# Fitting a minibinder to a phage-like protein

The target was a phage-like protein, possibly a single domain of a larger chain, and its partner was a 69-residue minibinder.

Target sequence: MTYRNVVSAVVRALAAETINSAGGCDFEPKVQCAKQKGEIVGKEAAFLTDCWVFGRLHKGLEASQWRALVAKFSTHTDRKHAAIAELTRAIRSPAPERFRHCAVVTWALPKLPGVEGKRSTNVLPAAWYELDNWSDEPHPIKTQERWRREIRKSLESAVDNALQAAQEILDQEDLIGTEAA

Starting binder: MKKSEKKVEKAAKEFEEILGKIEYSYIEQDEGVVLIVKKDNLTIYFMIQNDDSVFLMIFKDGVLVAIAS

Folding the sequences together gives this model.
Amino acid sequence: MTYRNVVSAVVRALAAETINSAGGCDFEPKVQCAKQKGEIVGKEAAFLTDCWVFGRLHKGLEASQWRALVAKFSTHTDRKHAAIAELTRAIRSPAPERFRHCAVVTWALPKLPGVEGKRSTNVLPAAWYELDNWSDEPHPIKTQERWRREIRKSLESAVDNALQAAQEILDQEDLIGTEAA
Amino acid sequence: MKKSEKKVEKAAKEFEEILGKIEYSYIEQDEGVVLIVKKDNLTIYFMIQNDDSVFLMIFKDGVLVAIAS
């Protein structure tokens, strides 16, 4: 089984953090008290492949790279928020910590055009997307816009670096489909 | 008995020592062997790679709660 590209592989691997237990779409093989060799079906095979990728990336990426991918792509609420908190502490910016936190959170959970396009189930309250709410003290709007822009640029650079490293790991495993450049 | 079956039996006994009575099965893949353990609302994927390194994912009510390697 191969993935279309590295982003698809990362999205699928991080989606494996939540098992869908619906009937005929059950990702878990049936188990018994006695030992038993299981039989793989299509959706179970895909899920296990996603788990193998999860394990390879978790082991092979640097902690900062792993956090960048979790913050950007995870749908697991607790793990995504933990990664956001760690990225907030790591960001080099003159902006206050609350401002940095709001910039990271709104980057990780962006306001999307068309709410039916659910990339994230955790849509933030509208007030979170208002720049004036990110500071306890007033700051010039141009300063706040510059801080947000530079923080987001740093975050996207960290994600791009992490995706490049993930690509290298997965290329060694021959898991990425070779669509011509 | 195959090597993979012996590895699975050893791992399953260790899980039984920790958790008490369990249900388990295993799946062989090109990447390695996956031992799947069920106890109450926990599902454990214990993945044994071909080089014998291990990776563990623990789900509670279908949500990942622990990782180990």
């Amino acid at each position: 089984m191969t993935y279309r590209n590295v982003v698809s592989a990362v999205v699928r691997a991080l989606a494996a953090e939540t098992i869908n237990s619906a009937g005929g779409c059950d990702f878990e093989p049936k188990v018994q008290c006695a030992k038993q060799k299981g039989e793989i079906v299509g959706k179970e095979a895909a899920f296990l492949t996603d788990c193998w990728v999860f394990g390879r990336l978790h082991k092979g990426l640097e902690a900062s790279q792993w956090r960048a991918l979790v913050a950007k792509f995870s749908t697991h609420t607790d793990r995504k928020h933990a990664a956001i908190a760690e990225l907030t502490r790591a960001i080099r910016s003159p902006a206050p910590e609350r401002f940095r936190h709001c910039a990271v959170v709104t980057w990780a959970l962006p306001k999307l055009p068309g709410v039916e396009g659910k990339r994230s189930t955790n849509v933030l309250p509208a007030a979170w997307y208002e720049l004036d709410n990110w500071s306890d003290e007033p700051h010039p709007i141009k300063t706040q816009e510059r801080w947000r822009r530079e923080i987001r640029k740093s975050l996207e650079s960290a994600v791009d670096n992490a995706l490049q490293a993930a690509q290298e790991i997965l290329d060694q495993e021959d898991l990425i489909g070779t669509e011509a450049a | 008995m195959k090597k993979s079956e012996k590895k699975v039996e050893k791992a399953a006994k260790e899980f039984e020592e920790i958790l008490g009575k369990i249900e388990y099965s295993y799946i062989e893949q090109d990447e390695g062997v996956v031992l799947i353990v069920k106890k109450d609302n926990l599902t454990i994927y214990f993945m044994i790679q071909n080089d014998d390194s291990v990776f563990l994912m623990i789900f509670k009510d279908g949500v990942l709660v622990a990782i180990a390697s």

The site combined a helical surface with neighboring loops. The target's helices presented Phe47, Leu48, Cys51, Trp52 and Phe54, bordered by Arg56, His58, Lys59 and Arg79, while its loops supplied Ile19 and the stretch from Cys33 to Ile40. The binder, a helix followed by five strands, began with its sheet laid across this surface.

Nobody measured binding here, and all the structures and outcomes are computational predictions. Each mutant was made from the best design so far, the incumbent, and compared with it. All substitutions were in the binder.

## 1. Isoleucine 67 to aspartate

Against the target, isoleucine 67 to aspartate made for a far better predicted binder. On the fifth strand, isoleucine had packed against the target's Phe54 and His58. Aspartate still touched Phe54, but hydrogen-bonded to His58 and formed a salt bridge with the target's Arg79. A carboxylate probably suited this basic rim better than a hydrocarbon did. The mutant became the incumbent.

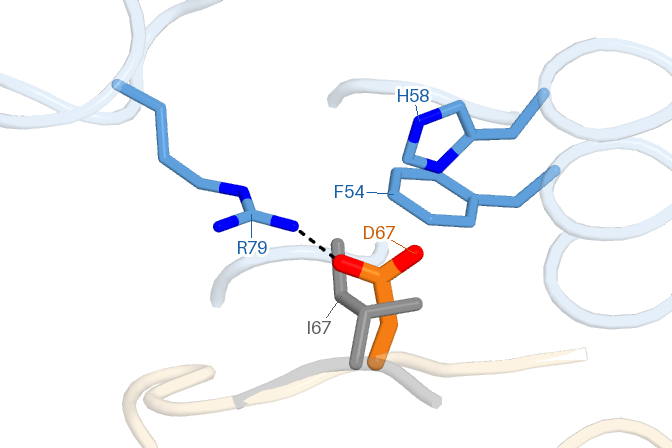
Isoleucine 67 to aspartate beside the target's Phe54, His58 and Arg79, with the old side chain gray, the new one orange and target residues blue. Each close-up shows one of several predicted models, with close polar atoms joined by dashes; the discussion ignores those that don't recur across predictions.

## 2. Glutamate 23 to leucine, methionine 47 to valine, aspartate 67 to asparagine

The predicted effect of these substitutions was strongly unfavorable, and they were discarded. No reliable pose emerged. The binder's Glu23 had only grazed the target, but Met47, on the third strand, had packed against the target's Cys51 and Trp52. Valine is shorter, and neutral asparagine cannot form a salt bridge with the target's Arg79. Either could have mattered, but their effects could not be separated.

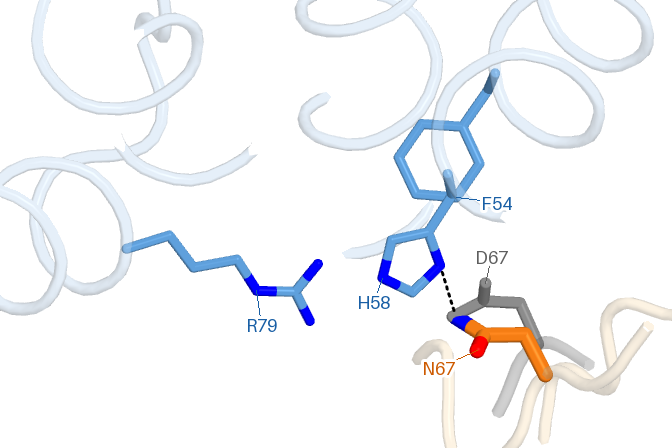
Aspartate 67 to asparagine, with the target's Phe54, His58 and Arg79.

## 3. Glutamine 49 to asparagine

With glutamine 49 to asparagine, the binder's modelled hold tightened, giving a new incumbent. The shorter amide on the third strand kept the hydrogen bond to the target's Arg56 but stopped packing on Trp52. The binder's Ile27 also lost touch with the target's Leu48. These losses did not explain the gain.

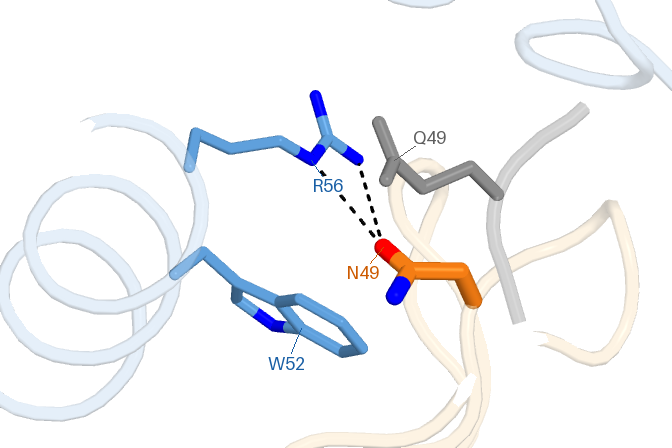
Glutamine 49 to asparagine, with the target's Trp52 and Arg56.

## 4. Tyrosine 45 to phenylalanine, asparagine 49 to tyrosine, alanine 68 to glycine

Under these substitutions, predicted binding was better, and all three were carried forward. On the third strand, Tyr45 had packed against the target's Ile19, Phe47 and Leu48. Phenylalanine left Ile19, kept the others and added Phe27 and Cys51, a largely nonpolar setting that may favor a ring without a hydroxyl.

At position 49, asparagine's hydrogen bond to the target's Arg56 gave way to a tyrosine that packed on Trp52 and Arg56 and hydrogen-bonded to the backbone there. Position 68 made no consistent contact before or after. Fuller aromatic packing was a plausible cause, though no single substitution could be credited.

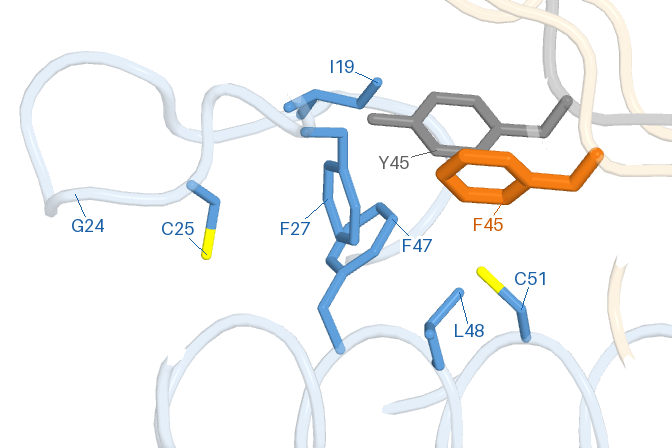
Tyrosine 45 to phenylalanine among target residues including Ile19, Phe27, Phe47, Leu48 and Cys51.

## 5. Glycine 32 to valine

Glycine 32 to valine made for a far worse predicted binder and was dropped. Glycine, on the second strand, had only brushed the target's Trp52. The mutant docked differently, with valine against the target's Ala85 and Glu86 and its backbone hydrogen-bonded to Glu86. The original arrangement may have needed glycine's small size or backbone freedom.

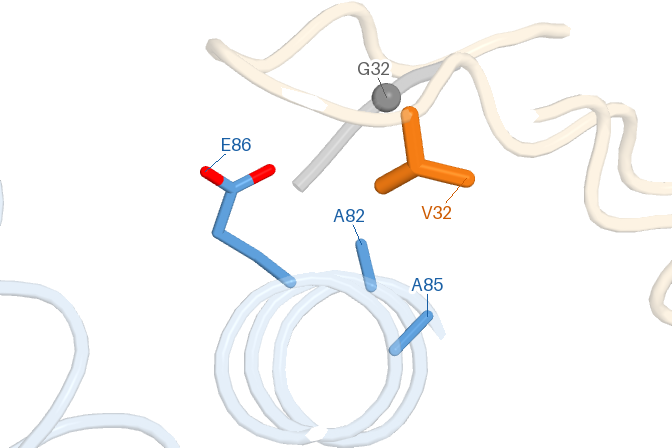
Glycine 32 to valine near the target's Ala82, Ala85 and Glu86, with the old binder laid onto the new pose.

## 6. Phenylalanine 59 to leucine

The computed effect of phenylalanine 59 to leucine was strongly unfavorable, so the incumbent stood. From the fourth strand, the ring had packed against the target's Glu17, Ile19 and Phe47, whereas leucine scarcely reached Ile19. Hydrophobicity alone was apparently insufficient, and the ring's breadth was probably needed to span these residues.

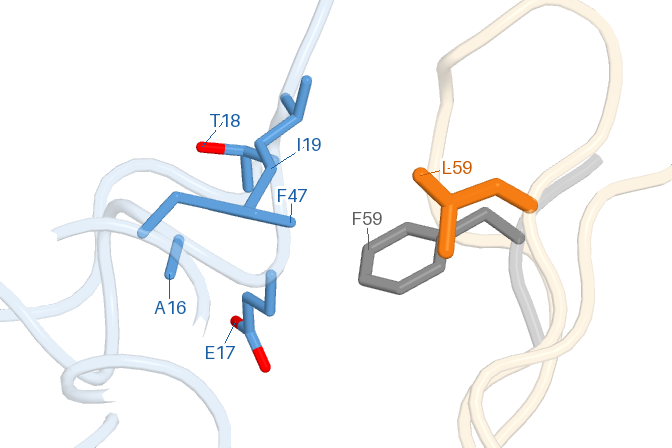
Phenylalanine 59 to leucine, with the target's Ala16 through Ile19 and Phe47.

## 7. Isoleucine 22 to alanine, glutamine 29 to glutamate, methionine 57 to glutamine

With these substitutions, the predicted hold loosened greatly, and none was kept. The mutant could not be placed with confidence. The binder's Ile22, in a loop, had made no lasting contact. Its first-strand Gln29 had packed on the target's Leu48 and hydrogen-bonded to Trp52 and the Ala45 backbone, and a charged glutamate cannot donate to a backbone carbonyl. Its fourth-strand Met57 had rested on the target's Cys51 and Phe54, an unpromising place for a polar amide. Any of the three might have contributed.

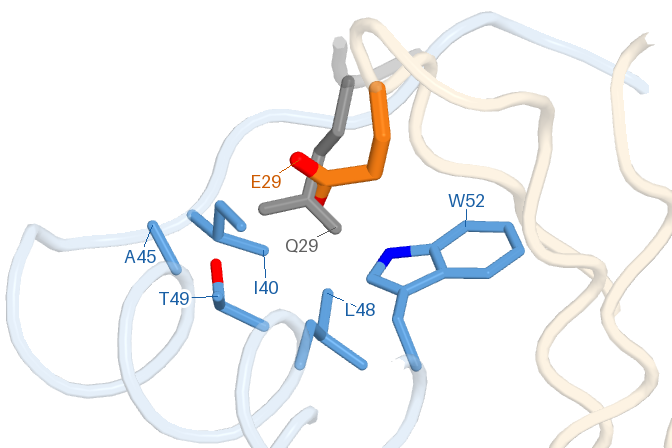
Glutamine 29 to glutamate near the target's Ala45, Leu48 and Trp52, with the mutant laid onto the earlier design's pose.

## 8. Valine 33 to leucine, methionine 57 to phenylalanine, phenylalanine 59 to lysine

Under this combination, modelled binding was far worse, and it was set aside. The pose shifted, although position 33 still only skimmed the target's Trp52 and position 57 still packed on Cys51 and Phe54. Lysine at 59 lost the ring's packing and barely met the target's Phe47. Given the leucine result, that loss was the likeliest cause, though it was not isolated here.

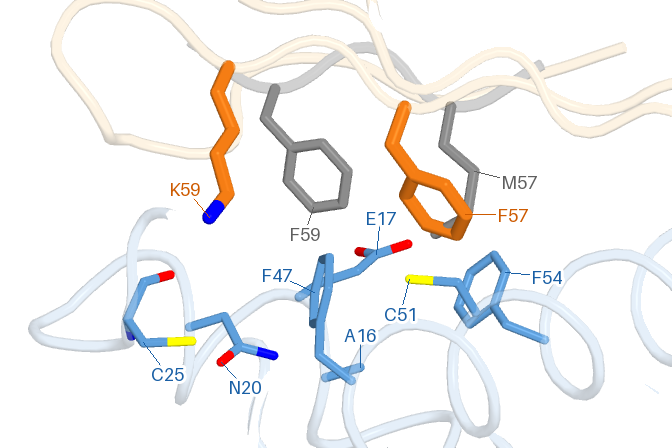
Phenylalanine 59 to lysine and methionine 57 to phenylalanine, with target residues including Glu17, Phe47, Cys51 and Phe54.

## 9. Serine 53 to glutamine

Serine 53 to glutamine made for an essentially unchanged predicted binder and was not adopted. On the fourth strand, serine had hydrogen-bonded to the target's Arg56 and Lys59. Glutamine kept the Arg56 bond and packed against Lys59, which also lost its bond to the binder's Val54 backbone. These flexible partners seemed able to accommodate a longer polar group.

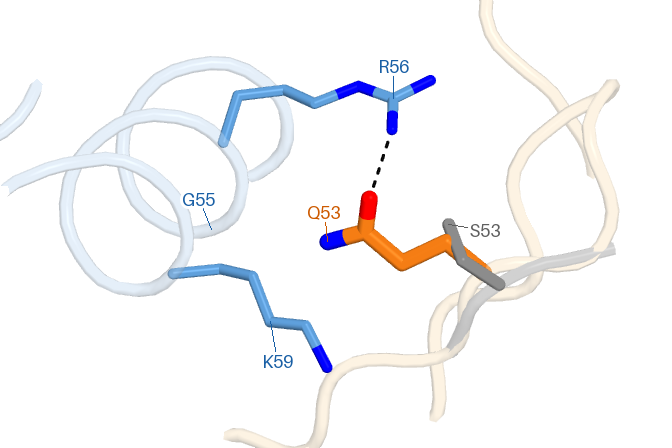
Serine 53 to glutamine, with the target's Gly55, Arg56 and Lys59.

## 10. Glutamate 31 to serine, valine 34 to threonine, tyrosine 49 to tryptophan

The predicted effect of this set was unfavorable, and the incumbent remained. Loop position 31 still packed on the target's Trp52. On the second strand, Val34 had packed against the target's Leu48 and Trp52, which the more polar threonine hardly touched. Tryptophan at 49 lost tyrosine's hydrogen bonding but spread over the target's Trp52, Gly55, Arg56 and Lys59. The binder's Tyr26 also let go of the target's Gln36 to Gly38. Weaker packing at 34 was one possible cause among several.

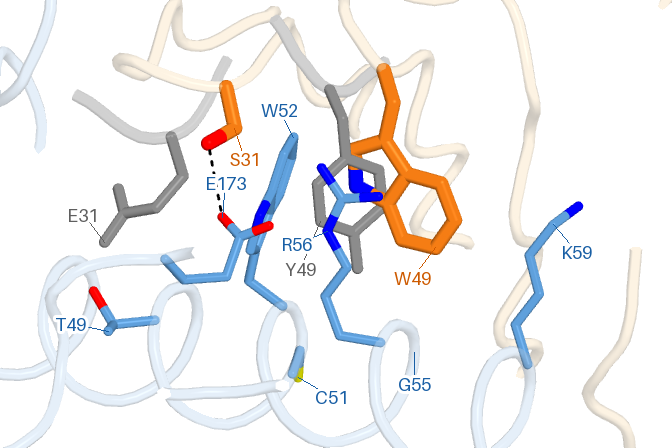
Tyrosine 49 to tryptophan and glutamate 31 to serine, with target residues including Trp52, Gly55, Arg56 and Lys59.

## 11. Isoleucine 27 to leucine

With isoleucine 27 to leucine, the modelled hold was about the same, and isoleucine stayed. From the first strand it had touched the target's Gly38, Glu39, Ile40 and Leu48, while leucine kept only Ile40. The binder's Tyr26 again lost its loop contacts, and its Ser25 gained one with the target's Pro29. Such rearrangement at little cost suggested a forgiving edge.

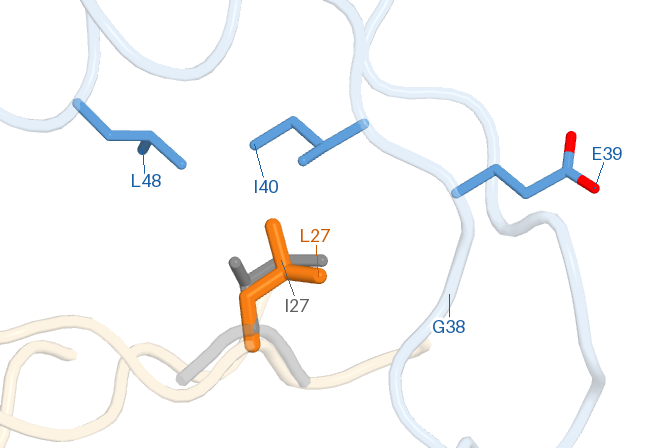
Isoleucine 27 to leucine, with the target's Gly38, Glu39, Ile40 and Leu48.

## 12. Glutamate 23 to aspartate

Under glutamate 23 to aspartate, predicted binding was practically unaffected, and the incumbent was retained. The first-strand glutamate had sat near the like charge of the target's Glu28. The shorter aspartate withdrew and just brushed the target's Pro29, so any repulsion had probably been minor.

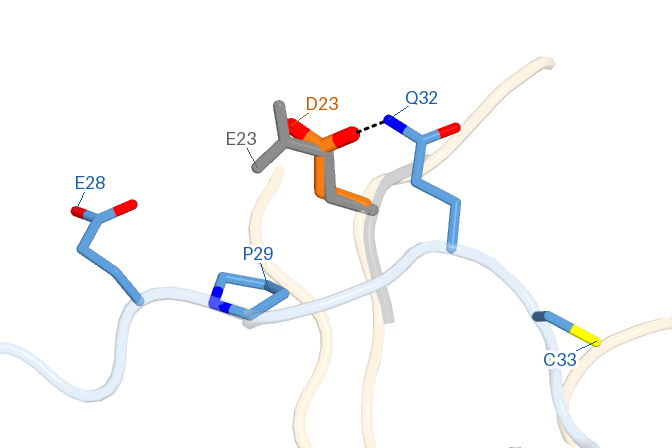
Glutamate 23 to aspartate, with the target's Glu28, Pro29, Gln32 and Cys33.

## 13. Tyrosine 49 to phenylalanine

Tyrosine 49 to phenylalanine made for much the same predicted binder and was not kept. Tyrosine's hydrogen bonding disappeared, but the ring still packed on the target's Trp52 and Arg56 and added Gly55 and Lys59. The hydroxyl seemed dispensable, perhaps because packing compensated.

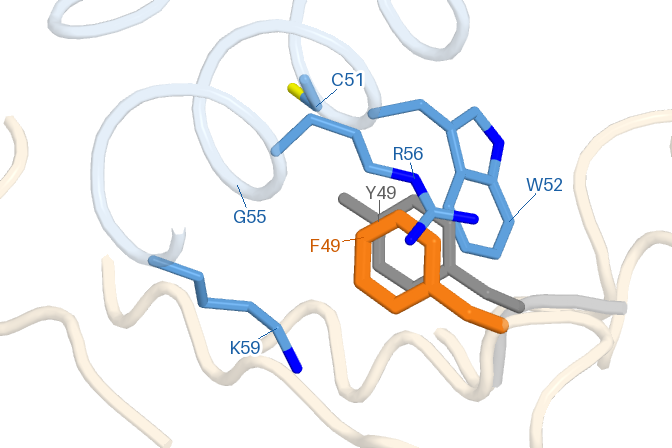
Tyrosine 49 to phenylalanine, with the target's Cys51, Trp52, Gly55, Arg56 and Lys59.

## 14. Glycine 62 to tyrosine

The computed effect of glycine 62 to tyrosine was negligible, so glycine remained. This loop position kept its backbone hydrogen bond to the target's Ile19, and the ring added packing on Ile19 and Ser21. There was evidently room for bulk, but the extra contact brought no clear benefit.

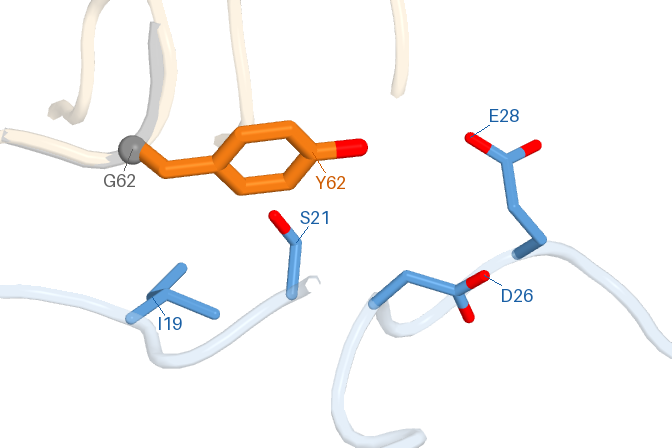
Glycine 62 to tyrosine, with the target's Ile19, Ser21, Asp26 and Glu28.

## 15. Serine 53 to threonine

With serine 53 to threonine, the predicted hold hardly changed, and serine was retained. Threonine kept the hydrogen bond to the target's Lys59 and lost the one to Arg56, the reverse of glutamine. Neither bond appeared essential by itself.

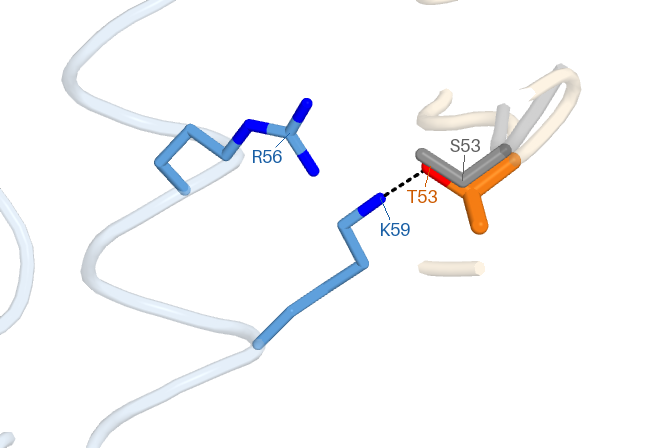
Serine 53 to threonine, with the target's Arg56 and Lys59.

## 16. Glutamate 9 to aspartate, glycine 32 to asparagine, aspartate 51 to histidine

Under these substitutions, predicted binding was far worse, and they were discarded. No dependable pose was found. The binder's helical Glu9 had packed on the target's Lys35, and its loop residue Asp51 had formed a salt bridge with the target's Arg56. Aspartate has less reach than glutamate, and histidine lacks the negative charge. Glycine 32 was also suspect, given the valine result, but the blame could not be apportioned.

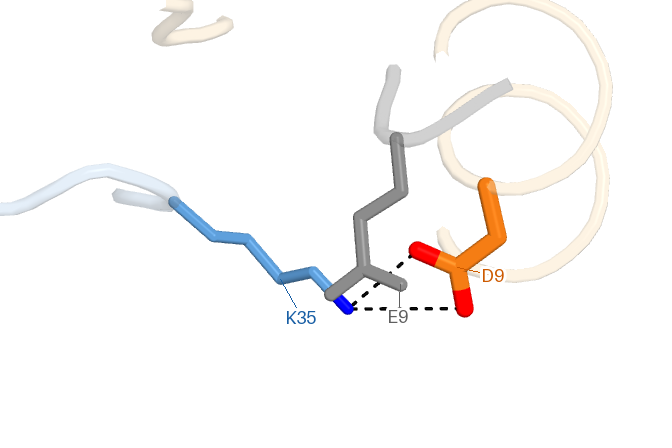
Glutamate 9 to aspartate, with the target's Lys35.

## The best design

The best design was the fourth mutant, predicted to bind far better than the start, with a confidently modelled interface. It carried tyrosine 45 to phenylalanine, glutamine 49 to tyrosine (by way of asparagine), isoleucine 67 to aspartate and alanine 68 to glycine.

Final binder: MKKSEKKVEKAAKEFEEILGKIEYSYIEQDEGVVLIVKKDNLTIFFMIYNDDSVFLMIFKDGVLVADGS

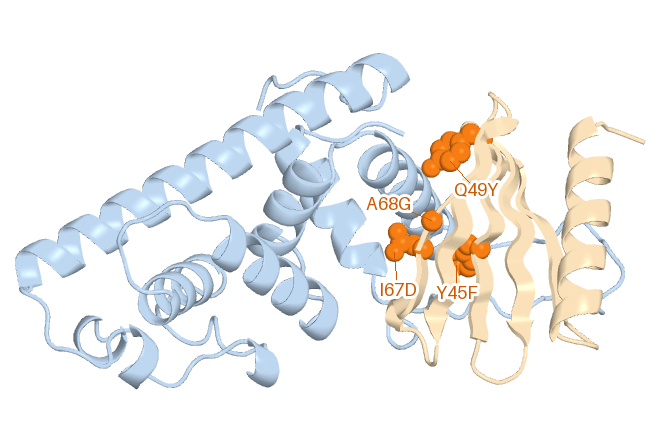
The whole final complex, with the target pale blue, the binder pale orange and side chains that differ from the start as orange spheres.

## What the target wanted

The predictions favored a nonpolar sheet face, with the binder's Val34, Phe45, Met47, Met57 and Phe59 covering the target's helix from Phe47 to Phe54. Single substitutions gave the clearest preferences: an aromatic ring at binder position 59, glycine at 32, and aspartate at 67 facing the target's His58 and Arg79. Tyrosine or phenylalanine served at binder position 49, against the target's Trp52 and Arg56. The binder's Gln29 and Asp51 supplied polar contacts, and its positions 62 and 64 paired with the target's backbone, though these interactions were never removed singly.

Binder positions 23, 27, 53 and 62 tolerated the single replacements tried, without gain. The predictions argued against replacing the binder's Phe59 with a nonaromatic residue or adding a side chain at 32. Less firmly, since the evidence came from combined substitutions, they discouraged shorter or more polar side chains on the nonpolar face and the removal of acidic residues facing the target's arginines.